The target is a pyridoxamine 5'-phosphate oxidase N-terminal domain-containing protein from Chloroflexota.

Target sequence: MPRPAVTGIDPTPFLTIVLPPILNGGLGRMLVVDWAEFTRQVPDLAASGLRLLGAKGDLIGFIATVARDGRPRMAPVCPILTQGAIYLSVGQDTPKRSDLANDGRYVLHAFLGRSDEEFQVSGRATSVTDAGEKGMVHSAIAFTFDRTDPVFVLDIQRGYWSYWENAGLPGTYPVKKRWSAE

Starting minibinder: RRLFGLDFEELTFDEFAEMFEKAFRRAFGNFDFPEDEEYMEEARRELRRDFEEFMRMMRRRKGAREER

Here is the predicted structure of the unmutated complex.
Amino acid sequence: MPRPAVTGIDPTPFLTIVLPPILNGGLGRMLVVDWAEFTRQVPDLAASGLRLLGAKGDLIGFIATVARDGRPRMAPVCPILTQGAIYLSVGQDTPKRSDLANDGRYVLHAFLGRSDEEFQVSGRATSVTDAGEKGMVHSAIAFTFDRTDPVFVLDIQRGYWSYWENAGLPGTYPVKKRWSAE
Amino acid sequence: RRLFGLDFEELTFDEFAEMFEKAFRRAFGNFDFPEDEEYMEEARRELRRDFEEFMRMMRRRKGAREER
């Protein structure tokens, strides 16, 4: 069913999220891929992703989410890489928290730098409800974190990296690398 | 030029919103967005809430690094 044009935002083309096949019960099993497994499968993509997300030291990026009316929203975030996974700690009263709680589809994109080099991962975010897991995430962020802030963990379904070979020189050209969980 | 190279710890919302609008149009330029003033004002208020939370996190991270 097409999404209504008057409300009137179809996030599907931007998010480019395609759910993996479900292999449980006959159609497929969804593979859960955290950052550690993403790194194991595509170490060059993962290394480039960390470099771009961490270009200013700490990890920062943009997250694209789906608003309740179906429109895309984009917001800055500070991803937290700990225990092999990327987490988001987000304020209770933020639009990104509300979006992710209602619809977990996301794209995490590194900020654009001077070279037009790009990195993103996409997939599903889910709420972390286990108190022990939340506590370990909070401990990884030191004392600057409000322990009542919701925490989401990112399942990675797709990765994308592009860069310019010979950037800034004659004959420069783009190189694009893609990965999908399967 | 300071697009995406801005010092996030000292960034104002107006500076961020300008950078963000360019990035957003690049990503979603083909969507048919409502252009009425009320819709745009609400979208800007929503972005401000997300921006303020991000700035708090950035400042807390910077403070923690400097204390070490």
């Amino acid at each position: 069913m097409p999404r209504p044009a008057v409300t009137g935002i179809d996030p599907t083309p931007f998010l480019t999220i395609v759910l993996p096949p479900i292999l449980n019960g006959g159609l497929g099993r969804m593979l859960v891929v955290d950052w550690a497994e993403f790194t194991r499968q595509v170490p060059d993509l993962a290394a480039s992703g960390l470099r771009l997300l961490g270009a200013k030291g700490d990890l920062i990026g943009f997250i694209a989410t789906v608003a309740r009316d179906g429109r895309p929203r984009m917001a800055p975030v500070c991803p937290i890489l700990t225990q092999g996974a990327i987490y988001l700690s987000v304020g209770q009263d933020t639009p990104k928290r509300s979006d992710l709680a209602n619809d977990g589809r996301y794209v995490l994109h590194a900020f654009l730098g001077r070279s037009d080099e790009e990195f993103q991962v996409s997939g599903r975010a889910t709420s972390v409800t286990d108190a022990g897991e939340k506590g370990m995430v909070h401990s990884a962020i030191a004392f600057t974190f409000d322990r009542t802030d919701p925490v989401f963990v990112l399942d990675i379904q797709r990765g994308y990296w592009s860069y310019w070979e010979n950037a800034g020189l004659p004959g420069t050209y783009p190189v694009k690398k893609r990965w999908s969980a399967e | 030029r300071r697009l995406f190279g801005l010092d996030f710890e000292e960034l104002t919302f107006d500076e961020f919103a300008e950078m963000f609008e360019k990035a957003f149009r690049r990503a979603f330029g083909n969507f048919d967005f409502p252009e009425d003033e009320e819709y745009m004002e609400e979208a800007r208020r929503e972005l401000r809430r997300d921006f303020e939370e991000f700035m708090r996190m950035m400042r807390r991270r910077k403070g923690a690094r400097e204390e070490r």

All structures and binding changes here are computed predictions, not measurements.

## Step 1: Two sites on helix 2

Do Y39->T and R61->W disrupt the binder's association with the target?

Result: Yes, predicted association is severely disrupted.

In the starting binder, Y39 hydrogen-bonds to target R71, and R61 to the target backbone at L59, C78 and P79. Threonine is shorter than tyrosine, and tryptophan cannot reproduce arginine's fan of hydrogen bonds. The variant cannot be placed reliably, so either could be responsible. The starting design remains the incumbent, the best so far.

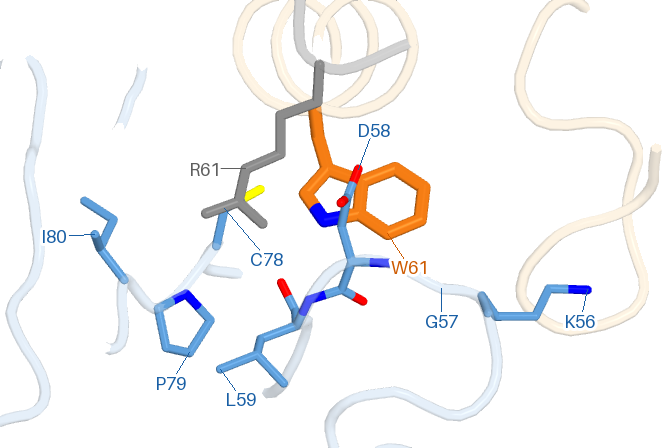
R61->W laid onto the earlier pose near target D58, L59, C78 and P79, with the old side chain gray, the new one orange and target residues blue. The close-ups each come from a single predicted structure, whose polar contacts are dashed; the discussion ignores those that don't recur across predictions.

## Step 2: Size and charge

Do F20->V, E46->Q and A64->Y leave binding unchanged?

Result: No, predicted binding goes down.

Binder F20 rests on target F62 and M74, binder E46 forms salt bridges with target R71 and R73, and binder A64 has no lasting contact. Losing the ring or the charge could hurt, though the variant's position is too uncertain to tell. None is kept.

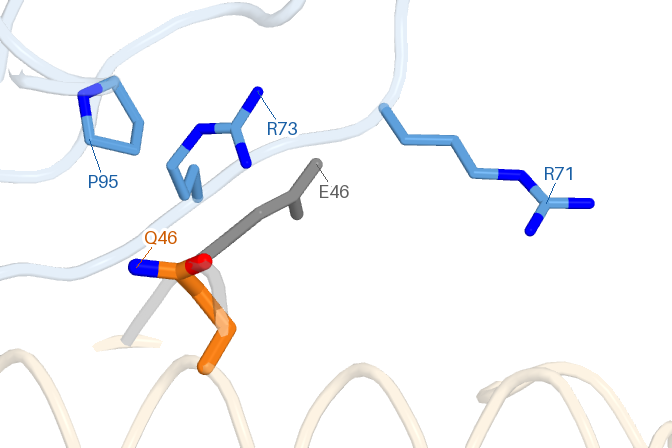
E46->Q beside target R71, R73 and P95.

## Step 3: Histidine at 54

Is binding increased, decreased or unchanged by F54->H?

Result: Decreased, in the prediction.

Binder F54 sits against target I60, P76, V77 and C78. Histidine is probably too polar for this greasy patch, although no dependable model of the new contacts emerges. F54 stays.

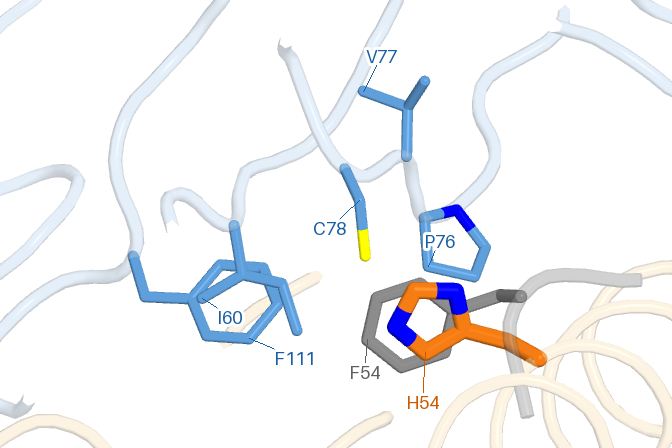
F54->H among target I60, P76, V77 and C78.

## Step 4: Aromatics at 8 and 60

Do F8->W and R60->Y affect how the binder binds?

Result: They don't appear to: predicted binding is about the same.

Binder W8 covers target I60 and F111 as phenylalanine did, and Y60 gives up only a glancing contact. The binder shifts, gaining contact with target H109 while losing bonds to target R71. The incumbent stands.

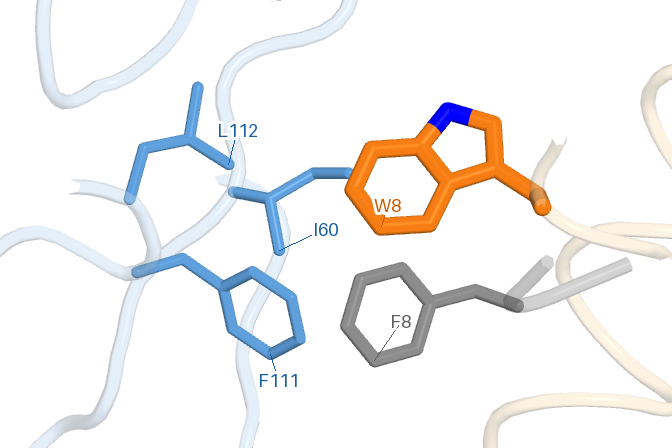
F8->W next to target I60, F111 and L112.

## Step 5: Two phenylalanines

How is binding affected by F4->L and F28->H?

Result: Negatively, according to the model.

Binder F4 lies against target F62, F111 and L112, and binder F28 against target F14 and P72. Both mutations reduce nonpolar surface, a plausible cost, but the new pose is unreliable and their effects cannot be separated. Both are dropped.

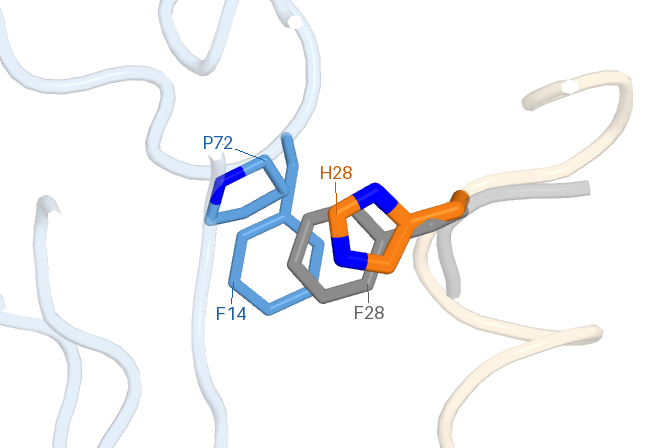
F28->H laid onto the earlier pose beside target F14 and P72.

## Step 6: Glycine and glutamine

With A23->G and R60->Q, would the binder hold the target more firmly?

Result: No, it is expected to hold less firmly.

Binder A23 only grazes target M74, and binder R60 only brushes target T144, F145 and D146. Those contacts explain little, and the variant has no trustworthy pose. Glycine may loosen helix 1. Neither mutation survives.

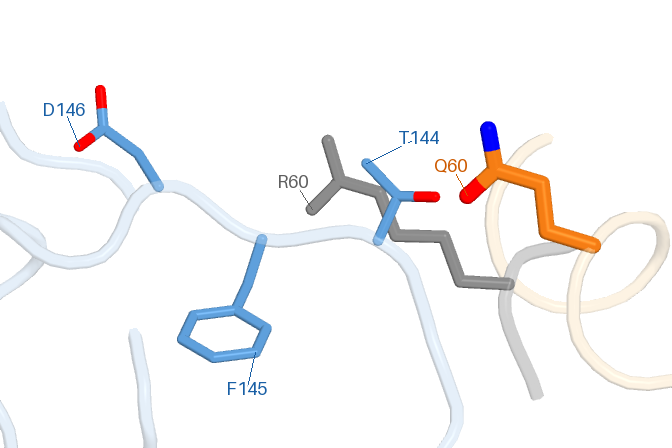
R60->Q near target T144, F145 and D146.

## Step 7: Tryptophan at 20

Does F20->W disrupt association with the target?

Result: No, predicted association is promoted.

On helix 1, W20 keeps phenylalanine's packing against target F62 and M74 and adds a hydrogen bond to that methionine's backbone. Tryptophan offers both a broad ring and an NH donor, which probably explains the gain, though the binder also shifts and trades contacts elsewhere. W20 joins the incumbent.

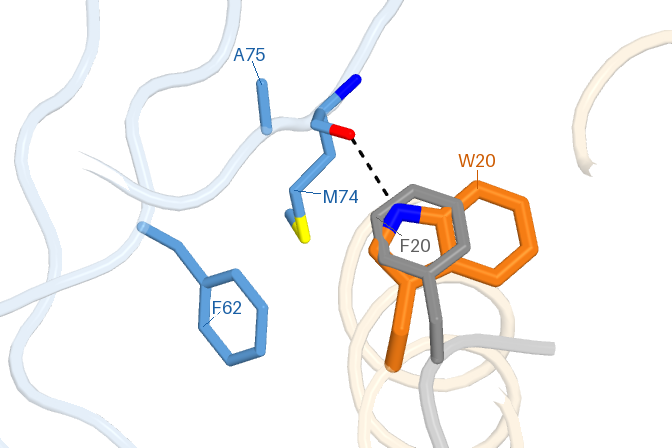
F20->W with target F62, M74 and A75.

## Step 8: Serine at 20

Does W20->S leave binding unchanged?

Result: No, modelled binding goes down.

Serine hardly reaches target F62 and M74, the backbone hydrogen bond disappears, and the binder moves. A hydrogen-bond donor seems of little use here without the bulk to span the gap. W20 stays.

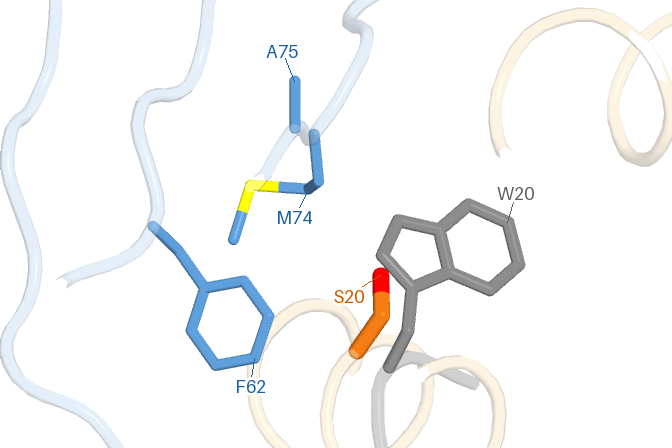
W20->S with target F62, M74 and A75.

## Step 9: Valines on helix 1

Is binding increased, decreased or unchanged by A23->V and A27->V?

Result: Increased, as computed.

Binder position 23, by now touching target F62 and L112, adds target M74 and H109. Position 27 moves from target F14 to V107 and H109. The valines sit one turn apart and plausibly fill space the alanines left open. As the pose adjusts, binder M19 and R26 also reach target L112. Both mutations carry forward.

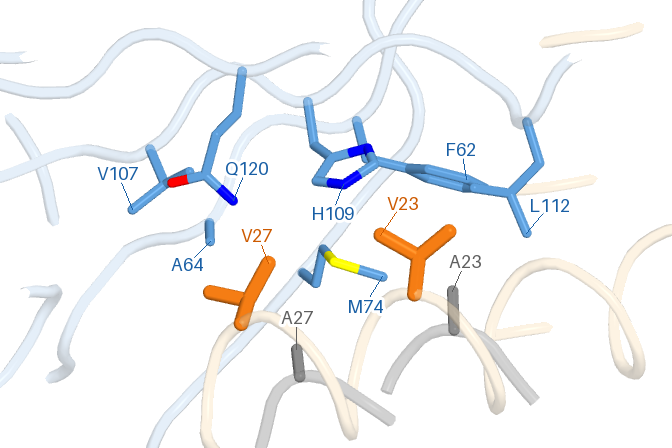
A23->V and A27->V facing target F62, M74, V107, H109 and L112.

## Step 10: The opening loop

Do F4->Y and F8->E affect how the binder binds?

Result: They don't appear to: computed binding is much the same.

Binder Y4 retains the contact with target L112. Binder E8 still touches target K56 but lets go of target I60 and F111, suggesting that a ring at position 8 is dispensable. The incumbent is unchanged.

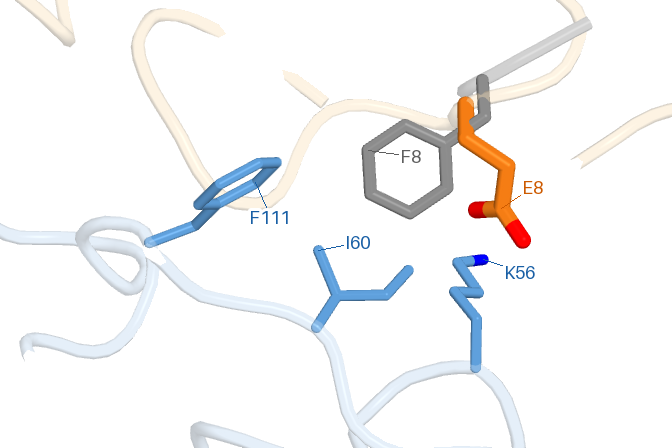
F8->E near target K56, I60 and F111.

## Step 11: Across both helices

How is binding affected by M19->Y, R26->K, F28->P and R60->F?

Result: Negatively, in the prediction.

Binder Y19 loses methionine's hold on target F62, F111 and L112. Binder K26 keeps the salt bridge to target E118 but not to D116. Binder P28 leaves target F14, A64 and P72, and proline may distort helix 1. Binder F60 loses the hydrogen bond to the backbone of target T144. Any of these could contribute, and all are discarded.

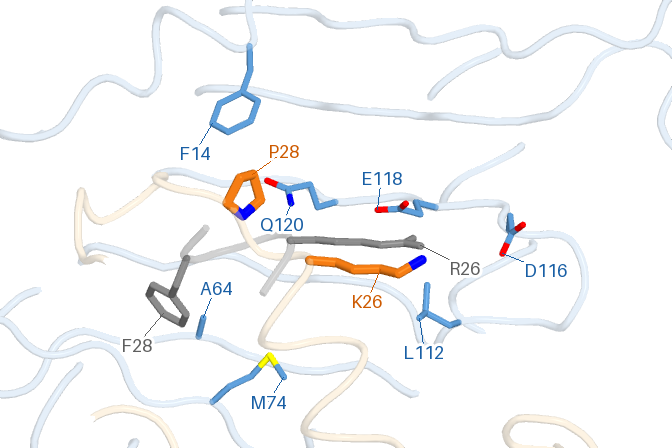
R26->K and F28->P with target F14, A64, L112, D116 and E118.

## Step 12: Four smaller side chains

With F4->V, W20->V, F54->M and R60->S, would the binder hold on more firmly?

Result: No, its predicted hold is weaker.

Binder V20 still meets target F62 but loses both packing and hydrogen bond to target M74, a likely cost given step 8. Binder M54 loses target C78, while binder V4 swaps target L112 for F111. Binder S60 preserves the bond to target T144. The incumbent remains.

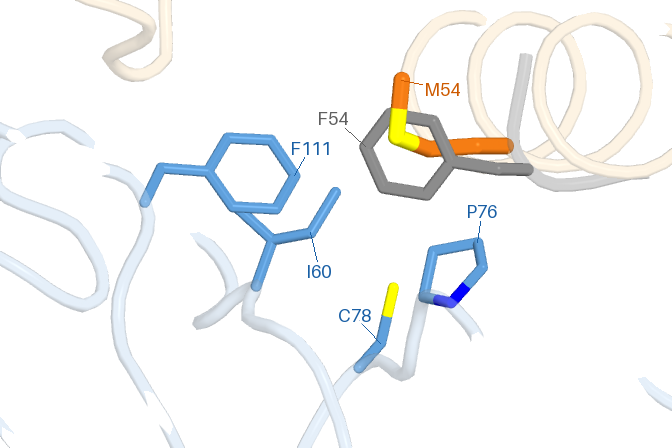
F54->M among target I60, P76, C78 and F111.

## Step 13: The loop and helix 2

Do F8->M, P34->D, Y39->R and M57->I disrupt association?

Result: No, association is predicted to improve.

Binder M8 keeps target I60 and F111, binder position 39 moves from target R71 to P72, and binder I57 keeps target F143 while slipping off C78. Position 34 stays clear of the interface. Binder E42 now meets target R71, but the contacts offer no clear explanation for the gain. All four mutations enter the incumbent.

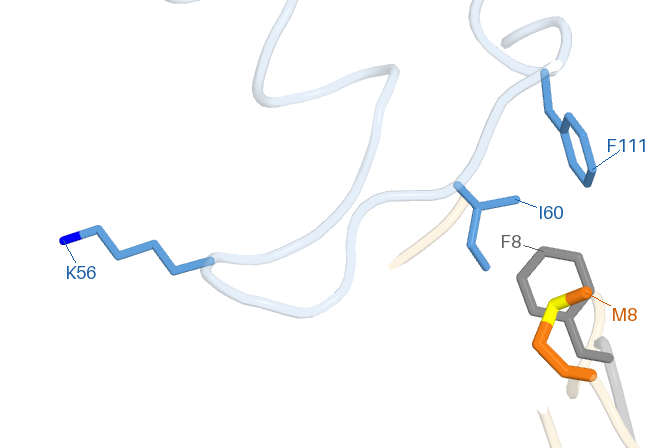
F8->M beside target K56, I60 and F111.

## Step 14: Two acids and a leucine

Do F4->D, F16->L and D50->E leave binding unchanged?

Result: No, computed binding goes up.

Binder L16 keeps target F62 and P76 and adds target F111. Binder position 50 trades target P76 for A75 and forms a salt bridge with target K96, perhaps through glutamate's longer reach. Position 4 only skims the target before and after, but nearby binder R2 gains a salt bridge to target D116. The three are kept, with no way to divide the credit.

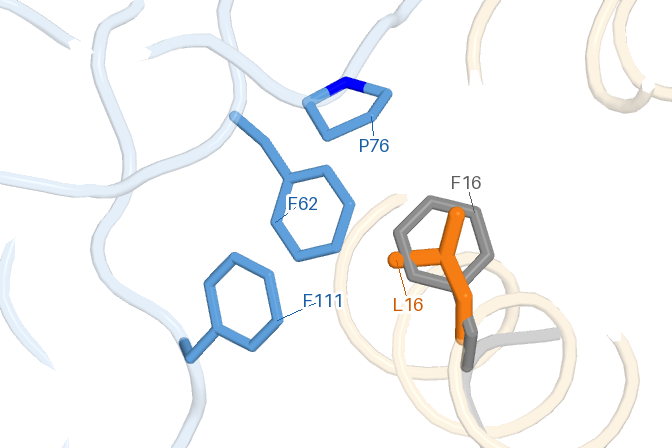
F16->L with target F62, P76 and F111.

## Step 15: Positions 43 and 51

Is binding increased, decreased or unchanged by A43->M and F51->Y?

Result: Essentially unchanged, in the model.

Binder A43 just brushes target P72, and the longer methionine finds no stable partner. Position 51 stays off the target with either ring. Neither mutation is adopted.

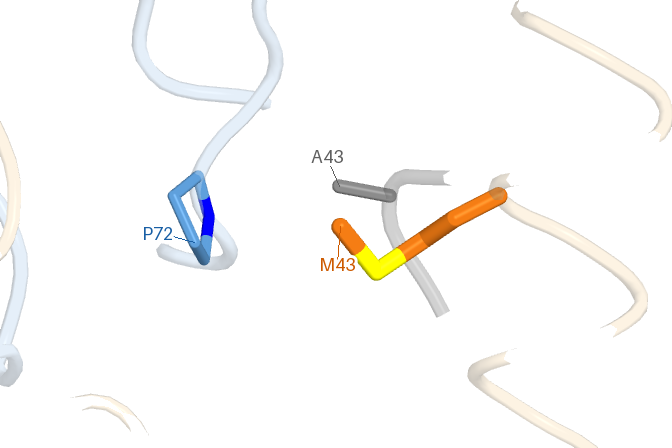
A43->M near target P72.

## Step 16: Positions 2, 3, 19 and 54

Do R2->Q, L3->R, M19->T and F54->Y affect how the binder binds?

Result: They seem to: predicted binding weakens sharply.

In the incumbent, L3 nestles among target L52, A55, K56 and F111, and its backbone hydrogen-bonds to target K56 and L112. Arginine loses all of this, plausibly because its charge suits neither a nonpolar patch nor a neighboring lysine. Binder Q2 loses the salt bridge to target D116, binder T19 retains only target F62, and binder Y54 loses target V77. The loop's release may matter most, but it is not tested alone. All four are rejected.

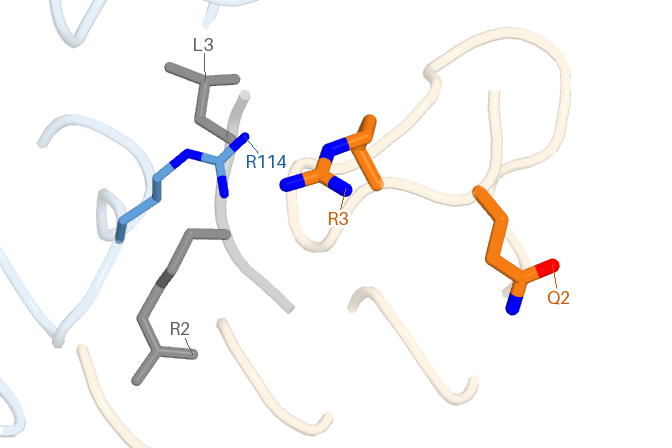
L3->R and R2->Q near target R114, with the old binder laid onto the new pose.

## Step 17: Positions 24 and 33

How is binding affected by F24->A and F33->Y?

Result: Negatively, as modelled.

Binder F24 presses on target P72 and M74, whereas alanine scarcely reaches the methionine. Binder position 33 has no regular contact in either form, so the missing ring at 24 is the likelier cause. The incumbent stays.

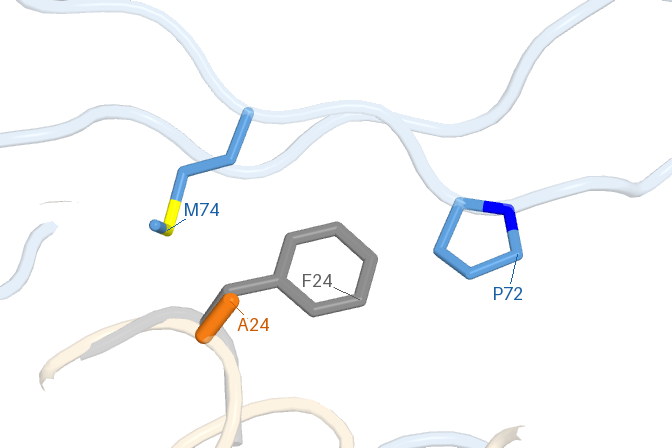
F24->A beside target P72 and M74.

## Step 18: Tyrosine at 51

With F51->Y alone, would the binder hold on more firmly?

Result: No, it is predicted to hold about as firmly as before.

Neither ring at this helix 2 position engages the target, so the added hydroxyl seems to have nothing to offer, in line with step 15. F51 is retained.

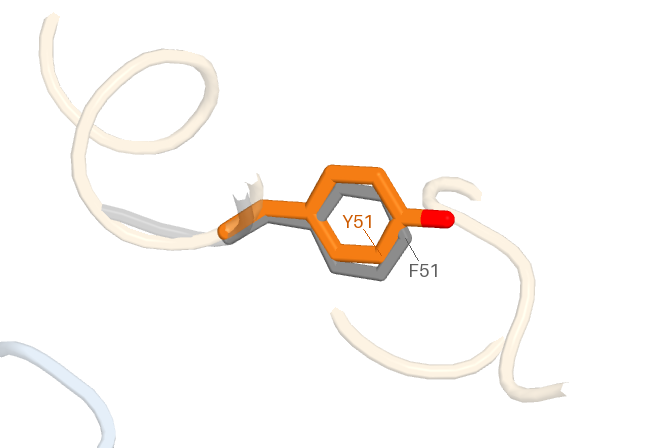
F51->Y, with no target residue close enough to be drawn.

## The final design

The best design is the incumbent from step 14, predicted to bind far better than the start. It carries F4->D, F8->M, F16->L, F20->W, A23->V, A27->V, P34->D, Y39->R, D50->E and M57->I.

Final sequence: RRLDGLDMEELTFDELAEMWEKVFRRVFGNFDFDEDEERMEEARRELRREFEEFMRIMRRRKGAREER

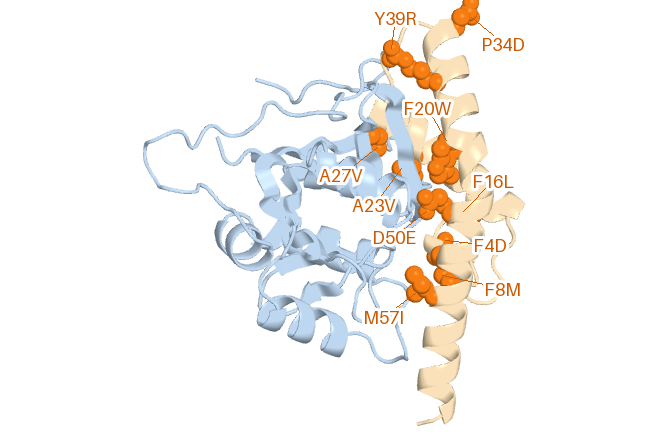
The final complex, with the target pale blue, the binder pale orange and side chains that differ from the start as orange spheres.

## What this target wants

The predictions favor a well-filled hydrophobic face on helix 1. The clearest preference is tryptophan at binder position 20, covering target F62 and M74 and hydrogen-bonding to the target backbone. Around it, binder L16, M19, V23, F24, V27 and F28 extend the nonpolar surface, with the valines favored as a pair over alanines. On helix 2, F54 suits the patch formed by target I60, P76, V77 and C78. In the opening loop, L3 appears to serve as another anchor.

Around this core, the favored design pairs opposite charges: binder R2 and R26 with target D116, R26 also with target E118, and binder R61 with target D58. Binder E42, E46 and E50 meet target R71, R73 and K96, respectively. None of these pairs is tested in isolation.

The predictions argue most directly against serine at binder position 20 and histidine at 54. Grouped mutations also caution against glycine or proline in helix 1, shrinking F24, putting a positive charge at position 3 and replacing R61 with tryptophan. Binder positions 8, 43 and 51 look more forgiving, and adding bulk there brings no predicted gain.